# Substitutions in an antibody Fv against a bacterial nucleotidyl transferase domain

The surface this antibody covers runs from an acidic loop, across exposed strands, to helices rich in arginine. It belongs to a bacterial polymerase nucleotidyl transferase domain-containing protein.

Target sequence: MKLSREEEIWLRAYCDELKKQLPGQIDRLSVFGSKARGKTHLESDLDILVIINSENASQKREARRIGYFLAADGKVIPSIIAYSRQEWDRRKSSGSSFRRAVERDEVRIL

Starting Fv: VH: EVQLVESGGGLVQPGGSLRLSCAASGLTVRYHDMSWVRQAPGKGLEWVSVFTREGTTYNADSVKGRFTISRDNSKNTLYLQMNSLRAEDTAVYYCARGTRHNPIIVWGQGTTVTVSS VL: DIQMTQSPSSLSASVGDRVTITCRASQSIDDDLNWYQQKPGKAPKLLIYAADILYSGVPSRFSGSGSGTDFTLTISSLQPEDFAIYYCQESNIDSPRLTFGPGTKVDIK

Predicted structure:
Amino acid sequence: MKLSREEEIWLRAYCDELKKQLPGQIDRLSVFGSKARGKTHLESDLDILVIINSENASQKREARRIGYFLAADGKVIPSIIAYSRQEWDRRKSSGSSFRRAVERDEVRIL
Amino acid sequence: EVQLVESGGGLVQPGGSLRLSCAASGLTVRYHDMSWVRQAPGKGLEWVSVFTREGTTYNADSVKGRFTISRDNSKNTLYLQMNSLRAEDTAVYYCARGTRHNPIIVWGQGTTVTVSS
Amino acid sequence: DIQMTQSPSSLSASVGDRVTITCRASQSIDDDLNWYQQKPGKAPKLLIYAADILYSGVPSRFSGSGSGTDFTLTISSLQPEDFAIYYCQESNIDSPRLTFGPGTKVDIK
Repeated sequence: MKLSREEEIWLRAYCDELKKQLPGQIDRLSVFGSKARGKTHLESDLDILVIINSENASQKREARRIGYFLAADGKVIPSIIAYSRQEWDRRKSSGSSFRRAVERDEVRIL
Repeated sequence: EVQLVESGGGLVQPGGSLRLSCAASGLTVRYHDMSWVRQAPGKGLEWVSVFTREGTTYNADSVKGRFTISRDNSKNTLYLQMNSLRAEDTAVYYCARGTRHNPIIVWGQGTTVTVSS
Repeated sequence: DIQMTQSPSSLSASVGDRVTITCRASQSIDDDLNWYQQKPGKAPKLLIYAADILYSGVPSRFSGSGSGTDFTLTISSLQPEDFAIYYCQESNIDSPRLTFGPGTKVDIK
């Protein structure tokens, strides 16, 4: 995994804020894509996966919103994808190519 | 500054072919999802095709089998090969950076395609 | 596949007015909804993404709300430079398709 200084600061803040605002609700926080592989460029997207324990859509929205709010100054532009546990599990049973790509490369942060 | 510059538009007869180019500067097309979006005269925006940063392509149903998106990383250029053109393909074609979960942040100025007898 | 509708198709308003534009998806898209502004002869510009997050540099008079199928763009006090066409657009990760709404034209009264 290879992140810029600004991306490391954002990711640490995001972790901390998720734990604070959504205690016990975060099943997984991962970086995936080229930055997770370490074969990356400054222009590459910062791809983030968040899996929420709750099936409540408002918790998915809160998790994404926390991350985007922390990036409001534009120094980091994360791409945050959030699923419930059930939504994520359904993608395994359906053979989702997206899920397979993430599982191949992801680096778990939480 | 990031710029996307489309070219290759023009007047073509129904059934004809045309290749659009999108030259990028200030960004490297290899690292981004790159899309074509079109707008017919007086009409709304319509997504046409995407080349994802993972190398996968998707086309709108209206152009499947007729249009092919491609990129040349060495030239930092996105292409749209348009075959079997129809009158309803008449539009301004925009090159854009963005797709899935990510909004379209950067747009080109567009190139005009007119399909007419 | 997801169809997007917008209401109204056009409206006339005065500077200082509060303007509300709605967007509806044919099925739930969670909060994967973006709003764009387009002026004549220009490419669109991003205003709002993820339903309610203001893009960097966009004036705070713009706001978004909604989730699921029903979304709203609000301009709290219309300015002369806001007369344009506004498009919503879905960008759900499970579908590679991107669908725009038909647009809402905001004209000077």

All structures and outcomes here come from computation, and none has been measured. Numbering runs sequentially along each chain, without an antibody numbering scheme. Residues marked heavy or light belong to the binder, and the rest to the target. Each candidate is built on the best design so far, the incumbent, and compared with it.

## Light D30H and light D52E

Q: Say what light D30H with light D52E does to the interaction with the target.

A: The pair is predicted to loosen it, and the incumbent stays. In CDR-L1, light Asp30 forms a salt bridge with Lys60, though it lies near the like-charged Glu87. In CDR-L2, light Asp52 pairs with Arg61 and Arg65. Histidine gives up a negative charge and glutamate moves one outward, so either could upset these pairings. The candidate has no reliable pose to tell us which.

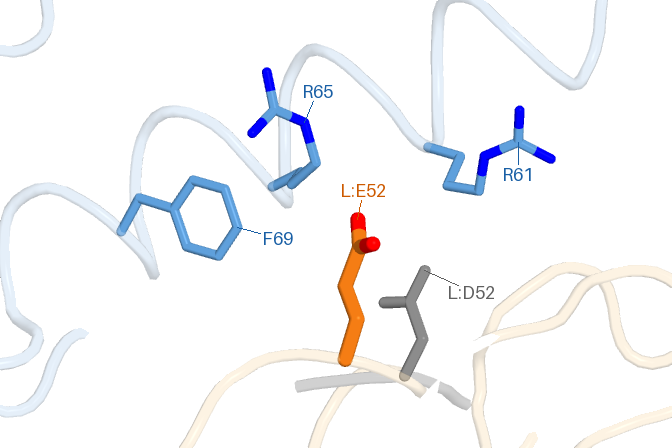
Light D52E beside Arg61, Arg65 and Phe69, with the old side chain gray, the new one orange and target residues blue. Dashes in these pictures mark polar contacts in a single prediction; the text goes by what most predictions agree on, which may be fewer bonds.

## Heavy H101Y and light D94R

Q: Characterise the effect of heavy H101Y and light D94R on binding.

A: Very unfavourable: predicted binding suffers badly, and the pair is dropped. Heavy His101 in CDR-H3 rests against Ile81, while light Asp94 in CDR-L3 forms a salt bridge with Arg91. An arginine facing Arg91 could turn attraction into repulsion, and the larger tyrosine might crowd Ile81. Both ideas are inferences, since the candidate cannot be placed with confidence.

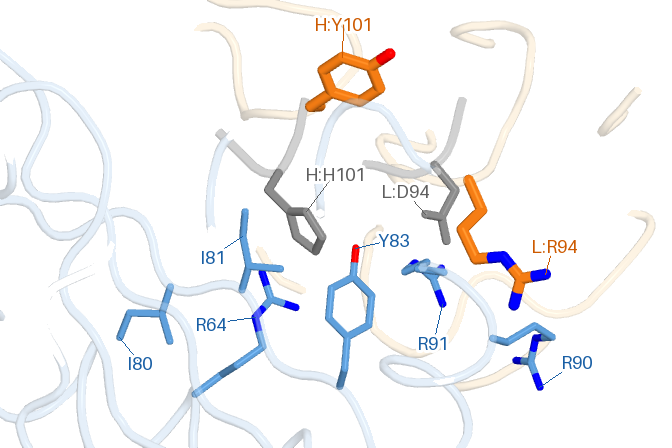
Heavy H101Y and light D94R laid onto the incumbent's pose, near Ile81, Tyr83, Arg90 and Arg91.

## Heavy T56I and light D94E

Q: How do heavy T56I and light D94E look for binding?

A: Unremarkable, with predicted binding about the same, so the incumbent stands. Heavy position 56 in CDR-H2 makes no lasting target contact with either side chain. Light Glu94 keeps the Arg91 salt bridge, packs against that arginine and hydrogen bonds to Tyr83. Heavy Asn102 also gains a hydrogen bond to Asp45. The contacts do not explain why these additions bring no benefit.

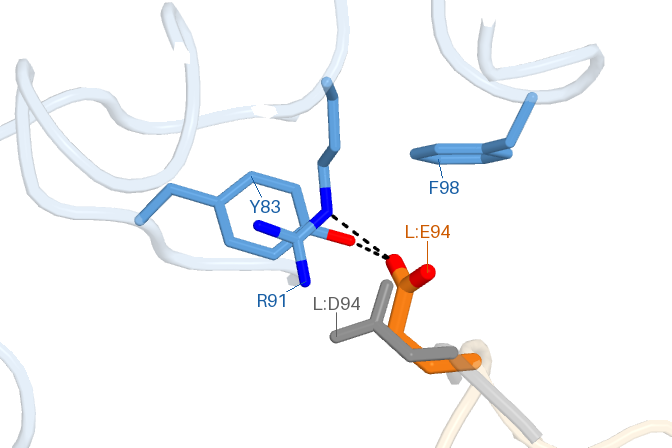
Light D94E with Tyr83, Arg91 and Phe98.

## Heavy R53K

Q: Could you tell me whether heavy R53K improves affinity?

A: No, predicted affinity is steady, and arginine stays. In CDR-H2, heavy Arg53 packs against Asp45 and forms salt bridges with Asp45 and Asp47. Lysine loses the packing but keeps the pairing, which suggests that positive charge matters more here than the shape carrying it.

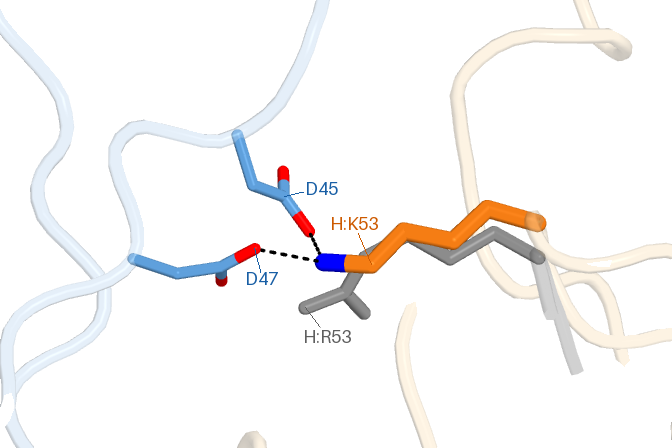
Heavy R53K with Asp45 and Asp47.

## Heavy Y31G and light D31N

Q: Say what heavy Y31G with light D31N does to the interaction.

A: The modelled interaction loosens, and neither substitution is kept. Heavy Tyr31 in CDR-H1 lies against His41 and Glu43 in the target's loop. Light Asp31 touches Arg61 and Arg64 and forms a salt bridge with the latter. Glycine removes a broad packing surface and asparagine removes a charge, but without a dependable pose the blame cannot be divided.

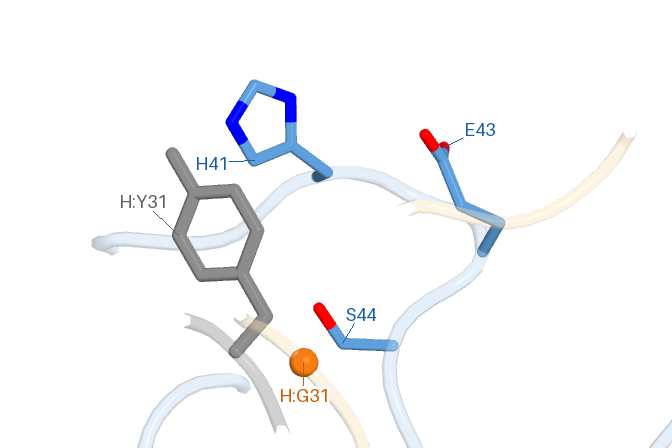
Heavy Y31G with His41, Glu43 and Ser44.

## Light D30S and light D94N

Q: Characterise the effect of light D30S and light D94N on binding.

A: Unfavourable: computed binding suffers, and the incumbent remains. The pose is again uncertain. Serine and asparagine can form hydrogen bonds, but they cannot replace the aspartates' salt bridges to Lys60 and Arg91. Losing charge opposite these basic residues is a plausible cause, though either position could dominate.

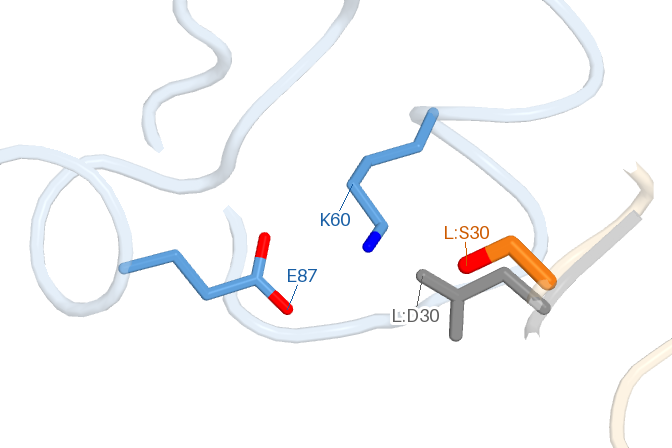
Light D30S laid onto the incumbent's pose, near Lys60 and Glu87.

## Heavy P103R and light R97F

Q: How do heavy P103R and light R97F look for binding?

A: Promising: predicted binding improves, and this candidate becomes the incumbent. Heavy Pro103 in CDR-H3 has no stable target contact, whereas the long arginine hydrogen bonds to Tyr68 and the backbone of Pro78. Light position 97 in CDR-L3 has no persistent contact before or after.

Nearby, heavy Arg100 gains packing against Phe32 and Asp47 and a hydrogen bond from its backbone to Asp45. Heavy Arg53 stops packing against Asp45, and heavy Asn102 loses its hydrogen bond to Ser79. CDR-H3 may be settling differently, and either substitution could contribute.

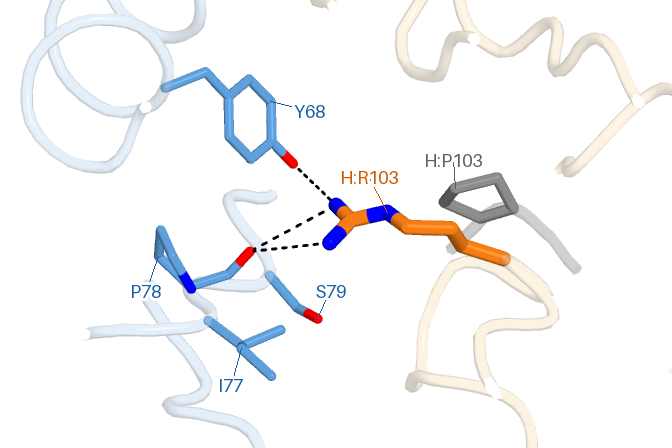
Heavy P103R with Tyr68, Ile77, Pro78 and Ser79.

## Light I93V

Q: Please tell me whether light I93V improves affinity.

A: No, expected affinity holds level, so isoleucine is retained. Light Ile93 in CDR-L3 sits against the hydrophobic Ile81 and Phe98. Valine, a carbon shorter, reaches only Ile81, so the touch on Phe98 from this position seems dispensable.

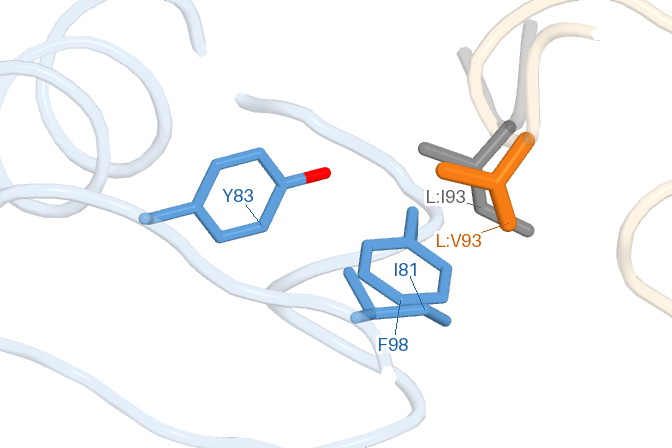
Light I93V with Ile81, Tyr83 and Phe98.

## Light D94E

Q: Say what light D94E alone does to the interaction.

A: It tightens the predicted interaction and joins the incumbent. Aspartate offers only the Arg91 salt bridge. Glutamate preserves it, hydrogen bonds to Tyr83 and packs against Arg91 and Phe98, so its extra methylene appears to add useful reach. The earlier candidate with this substitution lacked the Phe98 contact, but it also carried heavy T56I and a different background, so the reason for the difference stays open.

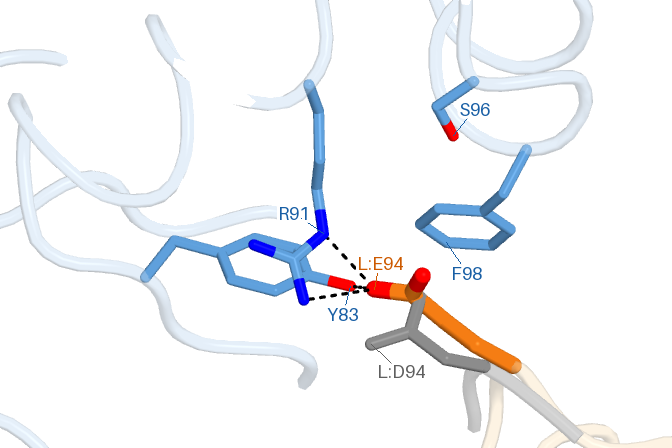
Light D94E with Tyr83, Arg91, Ser96 and Phe98.

## Heavy T28D and heavy R100T

Q: Characterise the effect of heavy T28D and heavy R100T on binding.

A: Neutral: modelled binding is essentially unaltered, and the pair is not adopted. Heavy position 28 in CDR-H1 holds no steady contact in either model. Heavy Thr100 gives up the arginine's salt bridge to Asp47 and its packing against Phe32. It keeps the backbone bond to Asp45 and the packing against Asp47, and adds hydrogen bonds to both aspartates. Heavy Arg103 also bonds to Ser79. These new polar contacts may offset the losses.

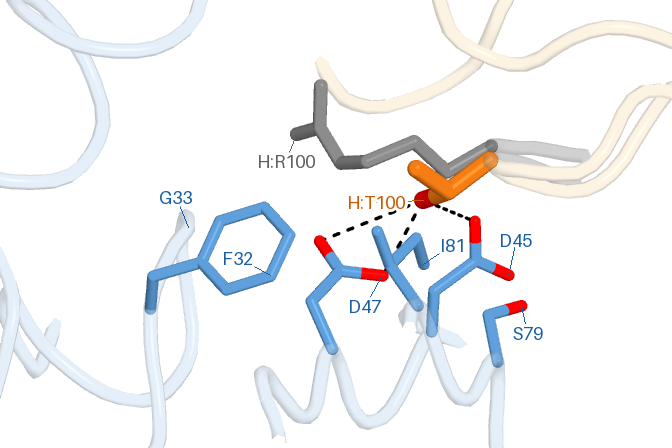
Heavy R100T with Phe32, Asp45, Asp47, Ser79 and Ile81.

## Light A50Y

Q: How does light A50Y look for binding?

A: Poor; predicted binding deteriorates, and alanine stays. Light Ala50 in CDR-L2 fits against Tyr68. Tyrosine keeps that contact, packs against Arg64 and hydrogen bonds to the backbone of Ile80. However, light Asp32 loses its salt bridge to Arg64, and heavy Arg103 its hydrogen bond to Tyr68. The bulky ring seems to win its own contacts at its neighbours' expense.

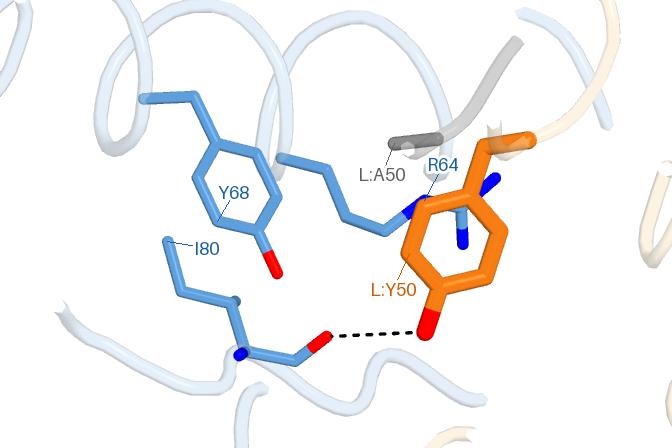
Light A50Y with Arg64, Tyr68 and Ile80.

## Heavy T99V and light D31Q

Q: Would you tell me whether heavy T99V with light D31Q improves affinity?

A: Yes, predicted affinity improves, and both enter the incumbent. Heavy Thr99 in CDR-H3 only grazes Asp45 and Ser79. Valine replaces its hydroxyl with a methyl and packs against Ile77, a natural hydrophobic partner. Light Gln31 trades the Arg64 salt bridge for packing against Arg61. The bond from heavy Arg103 to Tyr68 disappears, as does the contact of light Ile93 with Phe98. This candidate alone cannot show which substitution brings the gain.

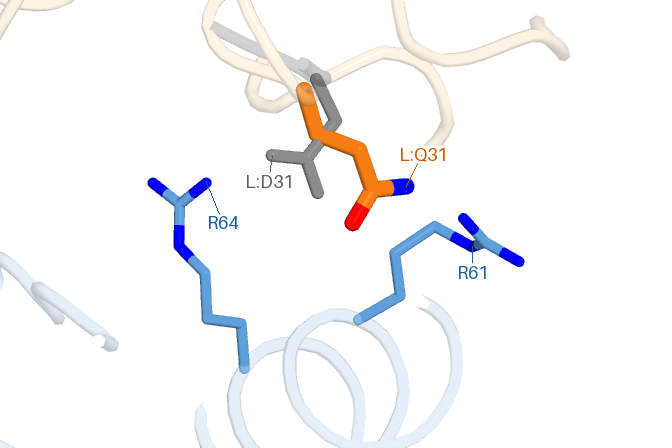
Light D31Q with Arg61 and Arg64.

## Heavy H32L and heavy V99A

Q: Say what heavy H32L with heavy V99A does to the interaction.

A: The computed interaction loosens sharply, and the incumbent is kept. Heavy His32 in CDR-H1 packs against Glu43, which leucine hardly reaches, and heavy Ala99 loses the contact with Ile77. Heavy Tyr31 also leaves Glu43, and light Asp52 loses its Arg65 salt bridge. Heavy Arg97 gains a hydrogen bond to the Glu43 backbone, apparently too little to compensate. Either substitution could drive the decline.

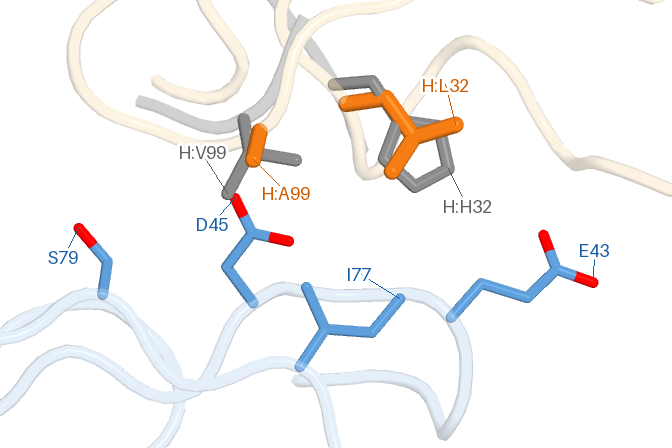
Heavy V99A and heavy H32L with Glu43, Asp45, Ile77 and Ser79.

## Light D32N and light Y49R

Q: Characterise the effect of light D32N and light Y49R on binding.

A: Strongly unfavourable: expected binding falls a long way, and both are set aside. Light Asn32 in CDR-L1 loses the Arg64 salt bridge and finds no stable replacement. At framework position 49, light arginine still packs against Tyr68, as the tyrosine does. Together they make the light chain more positive opposite a basic helix, a likely liability.

Hydrogen bonds appear from heavy His32 to Glu43 and from light Gln31 to Arg64. Meanwhile, heavy Arg97 loses its Asp45 salt bridge, heavy Val99 leaves Ile77 and light Ala50 leaves Tyr68.

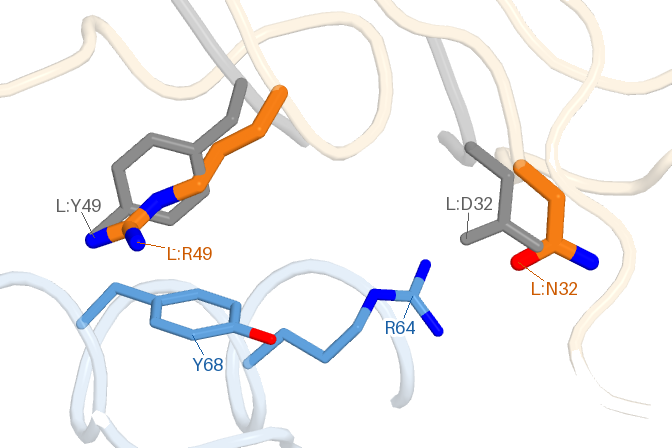
Light Y49R and light D32N with Arg64 and Tyr68.

## Light Q31D

Q: How does light Q31D look for binding?

A: Unremarkable, with predicted binding much the same, so glutamine stays. Aspartate keeps the packing against Arg61 and restores the Arg64 salt bridge, to no clear advantage. Because this reverses half of the earlier winning pair at no evident cost, heavy T99V is the likelier source of that gain.

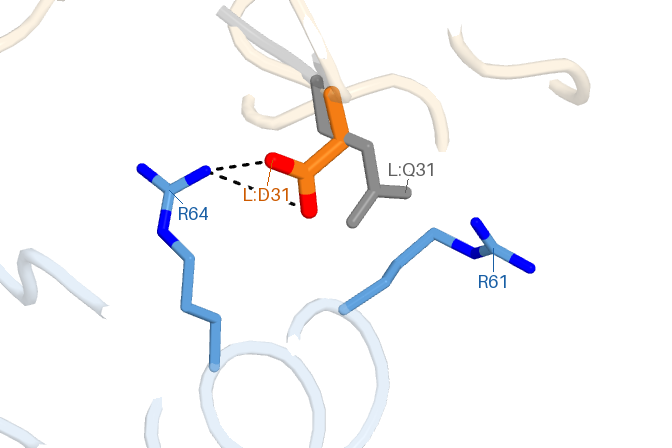
Light Q31D with Arg61 and Arg64.

## The final design

The best design overall carries heavy T99V and P103R with light D31Q, D94E and R97F. It is predicted to bind far better than the starting Fv, and its interface is modelled with confidence.

Final Fv: VH: EVQLVESGGGLVQPGGSLRLSCAASGLTVRYHDMSWVRQAPGKGLEWVSVFTREGTTYNADSVKGRFTISRDNSKNTLYLQMNSLRAEDTAVYYCARGVRHNRIIVWGQGTTVTVSS VL: DIQMTQSPSSLSASVGDRVTITCRASQSIDQDLNWYQQKPGKAPKLLIYAADILYSGVPSRFSGSGSGTDFTLTISSLQPEDFAIYYCQESNIESPFLTFGPGTKVDIK

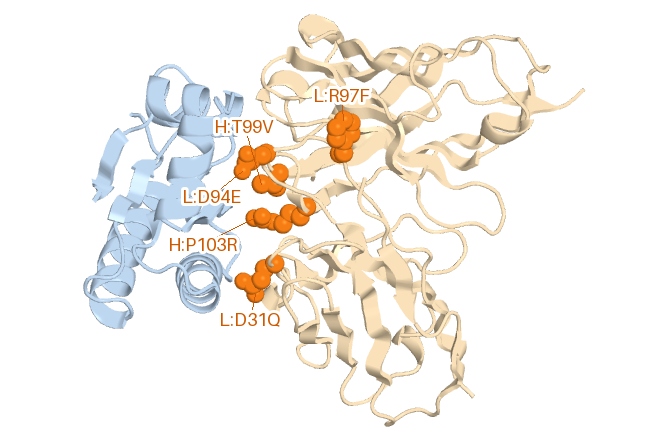
The final complex, with the target pale blue, the binder pale orange and side chains that differ from the start as orange spheres.

## What this target wants

At the acidic end, the predictions favour positive charge facing Asp45 and Asp47, supplied by heavy Arg53, Arg97 and Arg100. Lysine can serve at heavy 53, and threonine appears tolerable at heavy 100. They also favour keeping heavy Tyr31 and His32 against the Glu43 loop. In the middle, they favour a compact hydrophobic residue at heavy 99 for Ile77, and isoleucine or valine at light 93 for Ile81. Heavy Arg103 reaches the Pro78 backbone, though its benefit is not separated from that of light Phe97.

Along the basic helices, the models favour acids at light 30, 32 and 52, facing Lys60, Arg64 and Arg65, and glutamate at light 94 for Arg91 and Tyr83. Light 31 accepts glutamine or aspartate. Tyr68 is well covered by light Tyr49, Ala50 and Ile53.

The predictions argue against a bulky ring at light 50. Less certainly, since the evidence comes from paired substitutions, they discourage neutralising several light-chain acids, adding arginine opposite the basic helices and trimming the side chains that meet Glu43 and Ile77.